# Minibinder substitutions against plasmid stabilization system protein ParE

Target, ParE from Methylophilaceae: MTSIVYSSAALEDSERLVDFLLEQSSEWAVATFDIIDHGISLLALHPNIGHPISGTELKELVISRGRSGYIALYEFDPLTDQVLILAIRHQRELE

Starting minibinder: DHPKIKIDINEFPEFKPQYDILIVTILKEYQEGDYTILLILISAKEIKPSGEERTYSSLSLIKAPKEEIEDTRKKAIDKFYERYIAQ

Predicted starting complex, target first:
Amino acid sequence: MTSIVYSSAALEDSERLVDFLLEQSSEWAVATFDIIDHGISLLALHPNIGHPISGTELKELVISRGRSGYIALYEFDPLTDQVLILAIRHQRELE
Amino acid sequence: DHPKIKIDINEFPEFKPQYDILIVTILKEYQEGDYTILLILISAKEIKPSGEERTYSSLSLIKAPKEEIEDTRKKAIDKFYERYIAQ
């Protein structure tokens, strides 16, 4: 399996995302985060499924729950067989 | 900043021989009435013969009664197992 590591920035993003989701309910937050973690875990088997960002080494994984969407920004290094998660954002947080 | 708990891997034999180290990191704690909500990072590490560490990570949000905080760590570890080992 490809390794999956979170950057410090992605962990900070995760904390902010939890704060955002808890505004709805703790049940919603728990369920949504399970969907996000499951989506990211797919990169261990399929590290190239993200959409390439033109002009960079980065990829975006889109994770959907109903009408809501989440983006995991990551890079994959085939030499080390490692995915590094760089950011996690709710789609409405994107500019 | 974040409390890290190195888990005795012998308590989780299903992780061997694939992993040498299992770490639970509590990233953030929230309170909601009689419940605690924890954002937890599980890190399972493989130590290669070269000494290089490879890390496999799972990020979970777990809600549990305040009296059952030890069970939240087990729940997060079980979720990692389902995602990366039981498949």

All structures and binding outcomes here are computed predictions, not measurements.

## S57M

Q: True or false: S57M is predicted to weaken binding to ParE.

A: False; predicted binding strengthens. On binder strand 4, Met57 keeps the backbone pairing with target Ile4 and the contact with Tyr6. It trades serine's additional hydrogen bond to Ile4 for packing against target Val5, suggesting that this strand suits a longer nonpolar side chain. The mutant becomes the parent sequence, the running best on which further substitutions are made and judged.

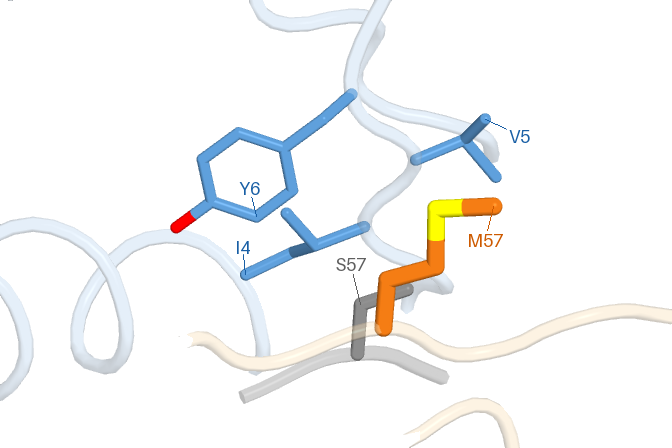
S57M beside target Ile4, Val5 and Tyr6, with the old side chain gray, the new one orange and target residues blue. Throughout, dashed lines are the polar contacts of just the one model drawn; the text follows the consensus of the predictions, so the two can differ.

## Y84F

Q: In which direction, if any, does Y84F move predicted binding?

A: Downward. Tyr84, on binder helix 1, rests against target Ser41 and Ala44. Phenylalanine lacks the hydroxyl but keeps these contacts and adds target Met1 and Ile4, so the contacts do not explain the decline. Tyr84 stays.

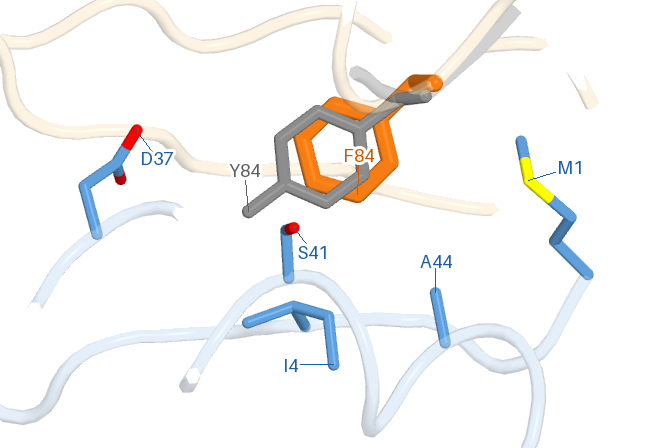
Y84F with target Met1, Ile4, Asp37, Ser41 and Ala44.

## S43D+M57S+R83K

Q: S43D+M57S+R83K: keep or toss?

A: Toss; predicted binding worsens. On the binder helix, Arg83 forms salt bridges with target Asp34 and Asp37 and lies against His38 and Ser41, whereas Lys83 retains only the Asp37 bridge. M57S undoes the earlier gain, and binder position 43, on strand 3, makes no lasting contact either way. The changes at 57 and 83 plausibly both contribute.

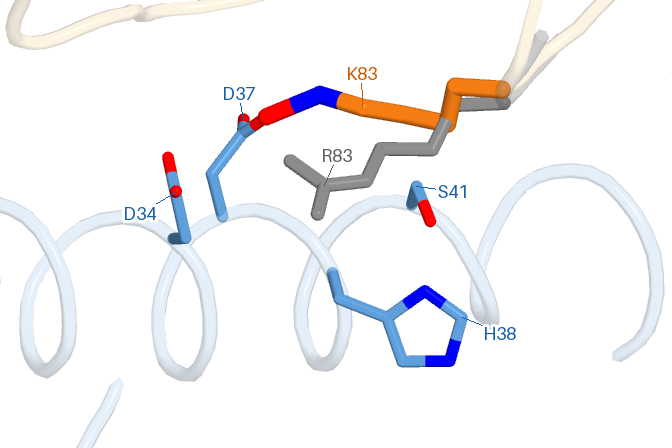
R83K with target Asp34, Asp37, His38 and Ser41.

## I37N

Q: True or false: I37N makes a weaker predicted binder.

A: True; modelled binding is far weaker. Ile37, on binder strand 3, touches target Ser26, while Asn37 finds no stable partner and the binder docks differently. A polar side chain here may disturb the packing that positions the sheet. Ile37 stays.

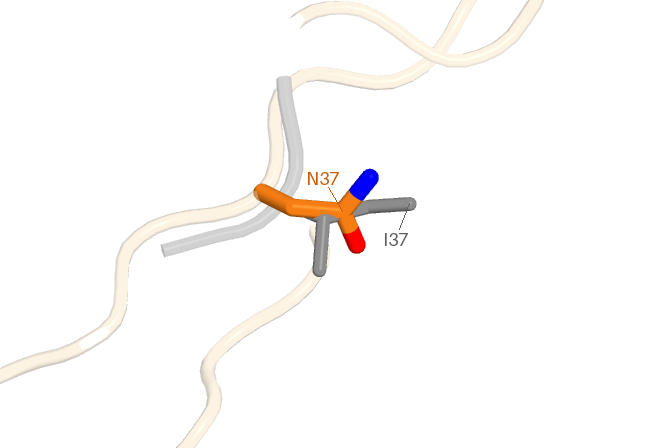
I37N, with the old binder overlaid on the new pose and no target residue near enough to draw.

## Y30R+R54T+M57I

Q: Which way, if at all, does predicted binding shift for Y30R+R54T+M57I?

A: Sharply downward, so the parent sequence stands. On binder strand 2, Arg30 replaces tyrosine's hydrogen bond to target Asp19 with a salt bridge but loses contact with Val18. On strand 4, Thr54 touches target Ser3 but lacks arginine's hydrogen bonds to the Thr80 and Asp81 backbones. Binder Ile57 keeps methionine's partners. Lost aromatic packing and reach may matter, though no substitution is isolated.

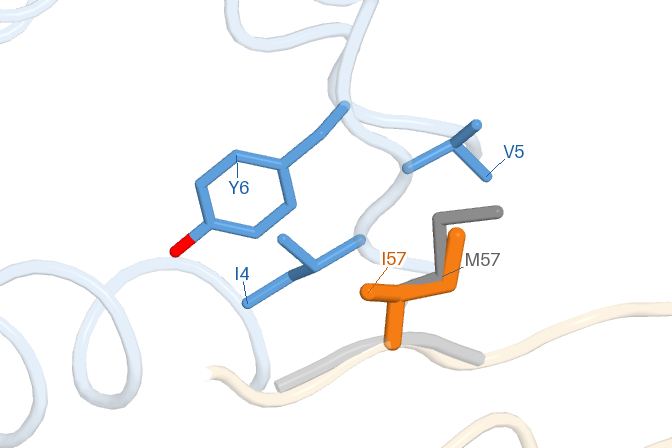
M57I with target Ile4, Val5 and Tyr6.

## E32L+L61Y+R83S

Q: For binding, is E32L+L61Y+R83S one to keep or toss?

A: Toss; predicted binding is much worse. Leu32, on binder strand 2, loses the hydrogen bond to target Ser26. On strand 4, Leu61 fits against target Val18, Ala29, Val30 and Phe33; the bulkier tyrosine loses Val18. Binder Ser83 hydrogen-bonds to target Asp37 but forfeits the salt bridges. Any of these losses could contribute.

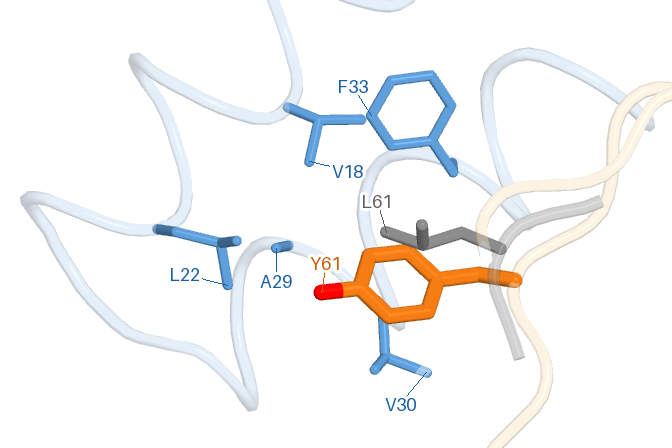
L61Y with target Val18, Leu22, Ala29, Val30 and Phe33.

## Y30V+M57I+S60V

Q: True or false: Y30V+M57I+S60V lowers predicted affinity.

A: True, and the mutant is dropped. Binder Val30 still meets target Leu22 but loses Val18 and the Asp19 hydrogen bond. On strand 4, Ile57 keeps methionine's partners, and Val60 loses serine's faint contact with target Phe33. Binder Arg54 also shifts from the target's Thr80 and Asp81 backbones to Met1. The smaller residue at 30 is a plausible but untested cause.

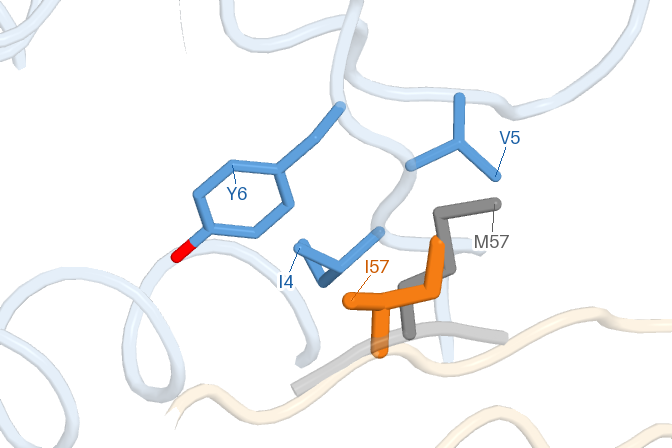
M57I beside target Ile4, Val5 and Tyr6.

## R83S

Q: For R83S alone, what is the direction of any predicted change in binding?

A: Downward. Binder Ser83 only grazes target Asp37 and Ser41, giving up arginine's packing and its salt bridges to Asp34 and Asp37. Serine is probably too short to engage this stretch of target helix. Arg83 stays.

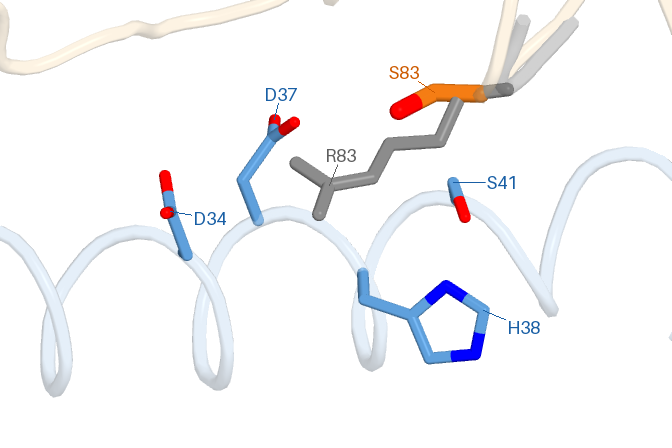
R83S with target Asp34, Asp37, His38 and Ser41.

## E32Y

Q: E32Y: keep or toss?

A: Toss; computed binding worsens. Binder Glu32 hydrogen-bonds to target Ser26 but sits near the like-charged Glu27. Tyrosine gives up that bond, removes the repulsion and leans on target Leu22, while binder Arg54 rearranges its hydrogen bonds. The ring may be an awkward fit, but these mixed changes give no clear cause.

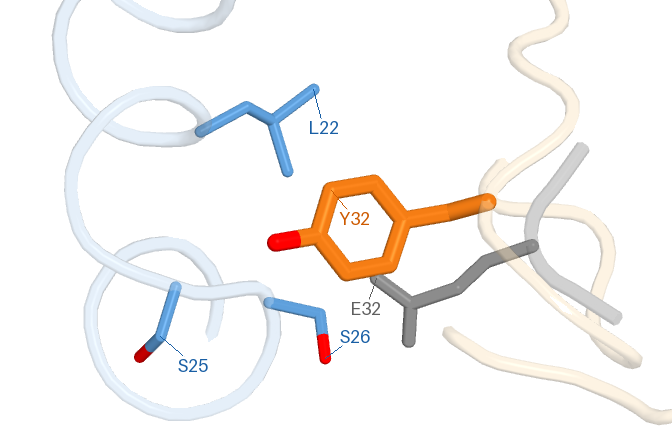
E32Y with target Leu22, Ser25 and Ser26.

## Y56N

Q: True or false: Y56N is expected to weaken binding.

A: False; predicted binding is stronger. On binder strand 4, Asn56 preserves tyrosine's contact with target Ser3 and adds a hydrogen bond to the Ile4 backbone. A short amide seems well suited to the exposed backbone of a strand edge. The backbone of binder Leu59 also gains a hydrogen bond to target Asp37. Y56N joins S57M in the parent sequence.

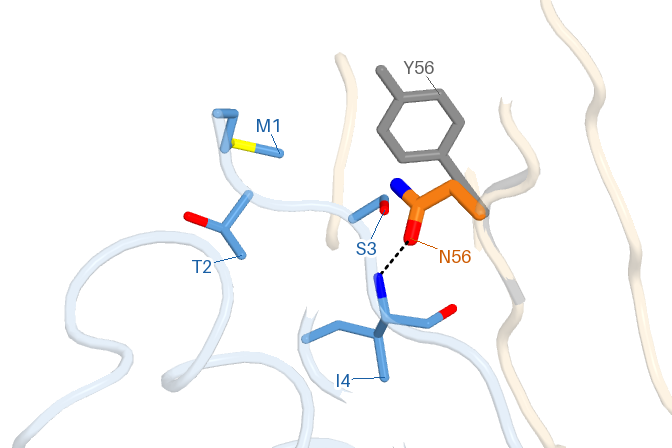
Y56N with target Met1, Thr2, Ser3 and Ile4.

## L59Y

Q: Does L59Y move predicted binding up, down or neither?

A: Down. Leu59, on binder strand 4, nestles against target Tyr6, Leu11 and Phe33. Tyrosine loses Leu11 while reaching target Ser14 and Ile88. This largely nonpolar patch may accommodate a large ring and its hydroxyl poorly, despite the new contacts. Leu59 stays.

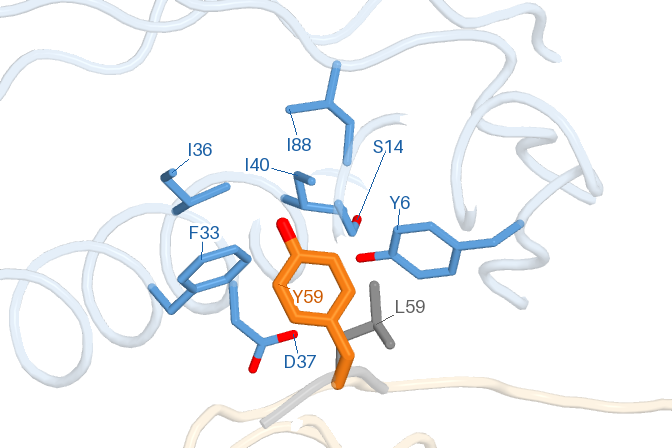
L59Y with target Tyr6, Ser14, Phe33, Asp37 and Ile88.

## M57V

Q: Should M57V be kept or tossed?

A: Tossed; modelled binding worsens. Binder Val57 touches target Ile4 and Tyr6 but loses the Val5 contact and the backbone pairing with Ile4. Binder Leu41 and Leu59 also lose target Leu11. The short, branched side chain may change how the strands sit together.

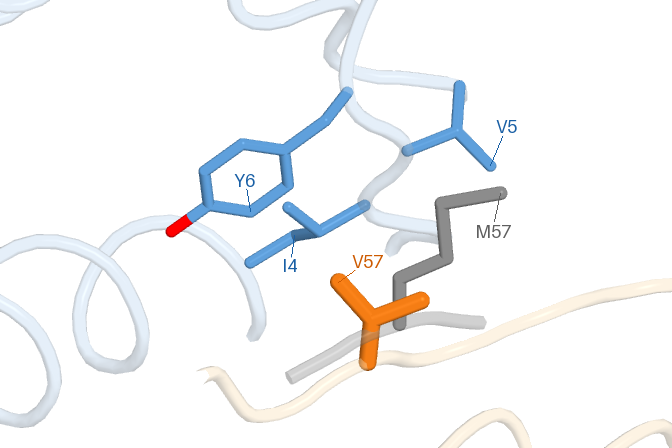
M57V with target Ile4, Val5 and Tyr6.

## Y84L

Q: True or false: Y84L weakens predicted binding.

A: False; the prediction hardly moves. Binder Tyr84 now contacts target Met1, Ile4, Ser41 and Ala44, whereas leucine merely brushes Met1. A new hydrogen bond from binder Ser58 to target Asp37 may compensate. Since leucine also lacks a hydroxyl, losing that group cannot alone explain Y84F. Tyr84 stays.

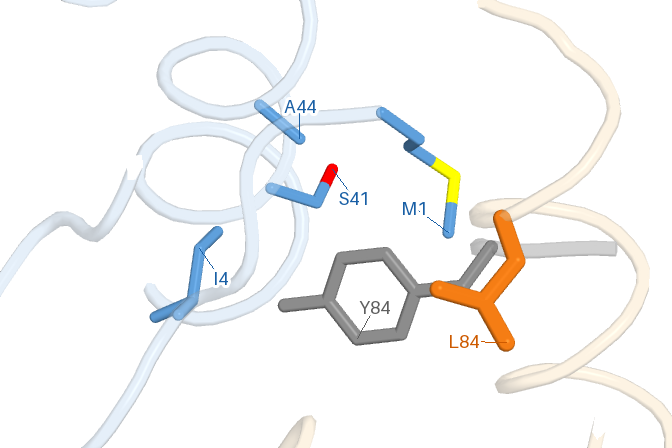
Y84L with target Met1, Ile4, Ser41 and Ala44.

## Y30N+M57W+L61R

Q: In which direction, if any, does Y30N+M57W+L61R take predicted binding?

A: Steeply downward, and the mutant is dropped. Its placement on ParE is too uncertain to assign contacts. Chemically, binder Asn30 removes the ring that covered target Val18 and Leu22, Trp57 could crowd the paired strands, and Arg61 brings charge to a nonpolar patch. Their separate effects are unknown.

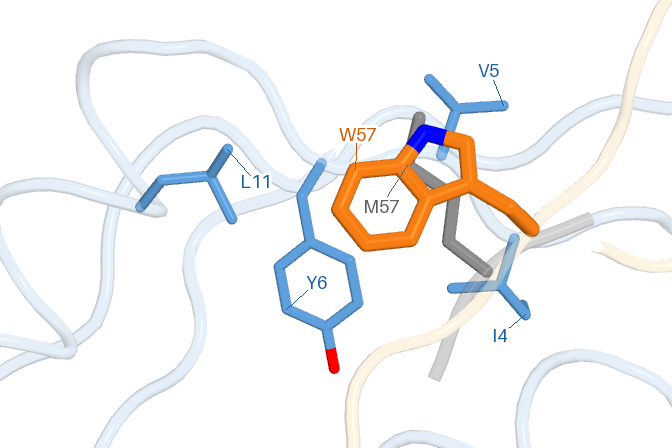
M57W, with the mutant overlaid on the earlier design's pose, beside target Ile4, Val5, Tyr6 and Leu11.

## K45I+S58G+Q87V

Q: K45I+S58G+Q87V: keep or toss?

A: Keep; predicted binding improves. At the binder's C-terminus, Val87 packs against target Met1 and Leu45, where glutamine had no lasting contact. Binder position 45, on strand 3, remains unengaged, and Gly58, on strand 4, skims target Tyr6 as well as Asp37. Binder Tyr84 gains hydrogen bonds to Asp37. The new nonpolar contact may explain the gain, but credit belongs to the set, which enters the parent sequence.

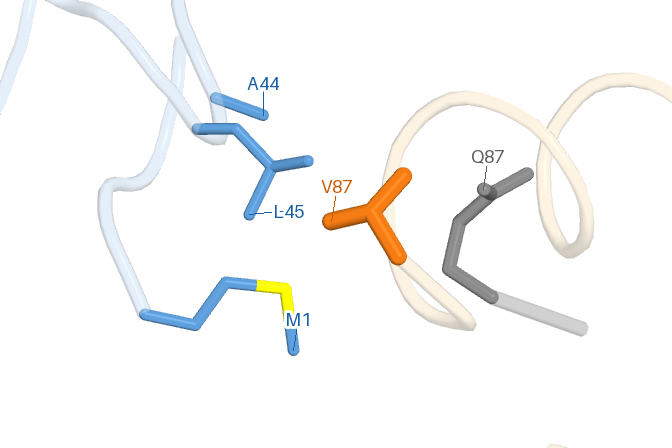
Q87V with target Met1, Ala44 and Leu45.

## R83Y

Q: True or false: R83Y gives a weaker predicted binder.

A: False; computed binding is about the same. Binder Tyr83 loses the salt bridges but hydrogen-bonds to target Asp34, lies along Asp34, Asp37 and His38, and bonds through its backbone to Ser41. Given the R83S result, reach and packing appear able to stand in for charge. Arg83 stays.

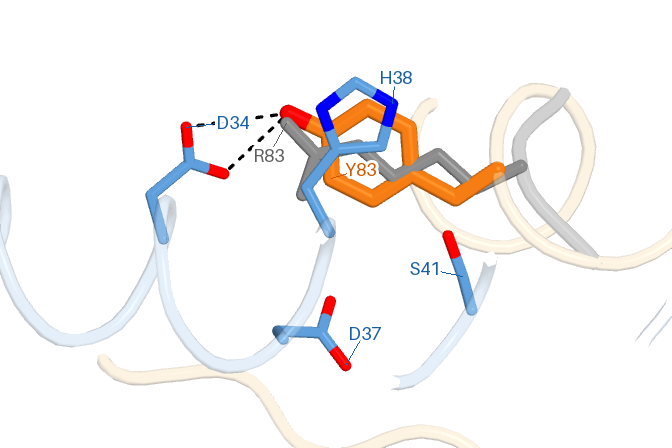
R83Y with target Asp34, Asp37, His38 and Ser41.

## E32T

Q: Which way, if at all, does E32T shift predicted binding?

A: Neither way appreciably. Binder Thr32 loses the hydrogen bond to target Ser26 and makes no regular contact in its place. That bond therefore seems dispensable, and its loss alone is unlikely to explain E32Y. Glu32 stays.

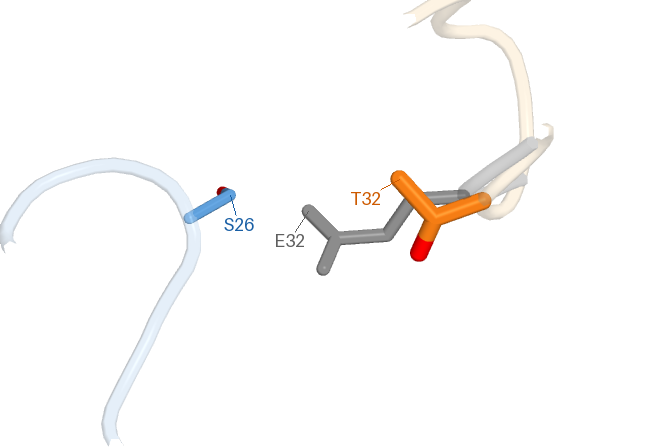
E32T with target Ser26.

## K45I+Y56N+S57M+S58G+Q87V

The best design overall, predicted to bind far better than the start, is: DHPKIKIDINEFPEFKPQYDILIVTILKEYQEGDYTILLILISAIEIKPSGEERTNMGLSLIKAPKEEIEDTRKKAIDKFYERYIAV

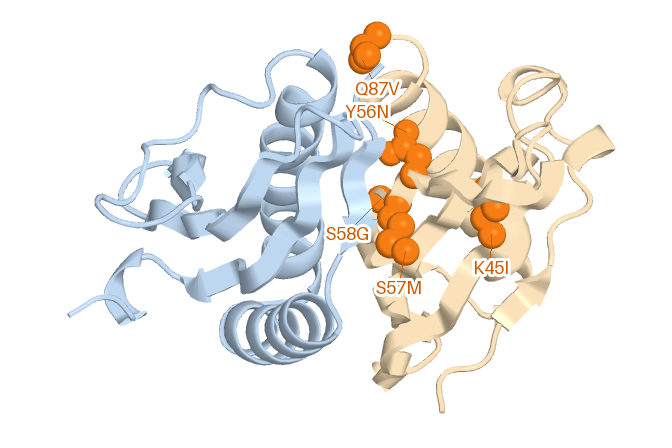
The whole final complex, with the target pale blue, the binder pale orange and side chains that differ from the start as orange spheres.

The predictions favor a binder whose strand 4 pairs with ParE's N-terminal strand, with asparagine at 56 bonding to the target's Ile4 backbone and a long, flexible methionine at 57 covering Val5 and Tyr6. They also favor aliphatic Leu59 and Ile37 on the binder, and a large hydrogen-bonding residue at 83, arginine or tyrosine, facing target Asp34 and Asp37.

Combined substitutions give less direct support to binder Tyr30 and Leu61 over the nonpolar surface around target Val18, to Arg54 reaching the target backbone, and to Val87 against target Met1 and Leu45.

On the binder, the predictions disfavor asparagine at 37, serine or valine at 57, tyrosine at 32 or 59, serine at 83 and phenylalanine at 84, while tolerating threonine at 32 and leucine at 84.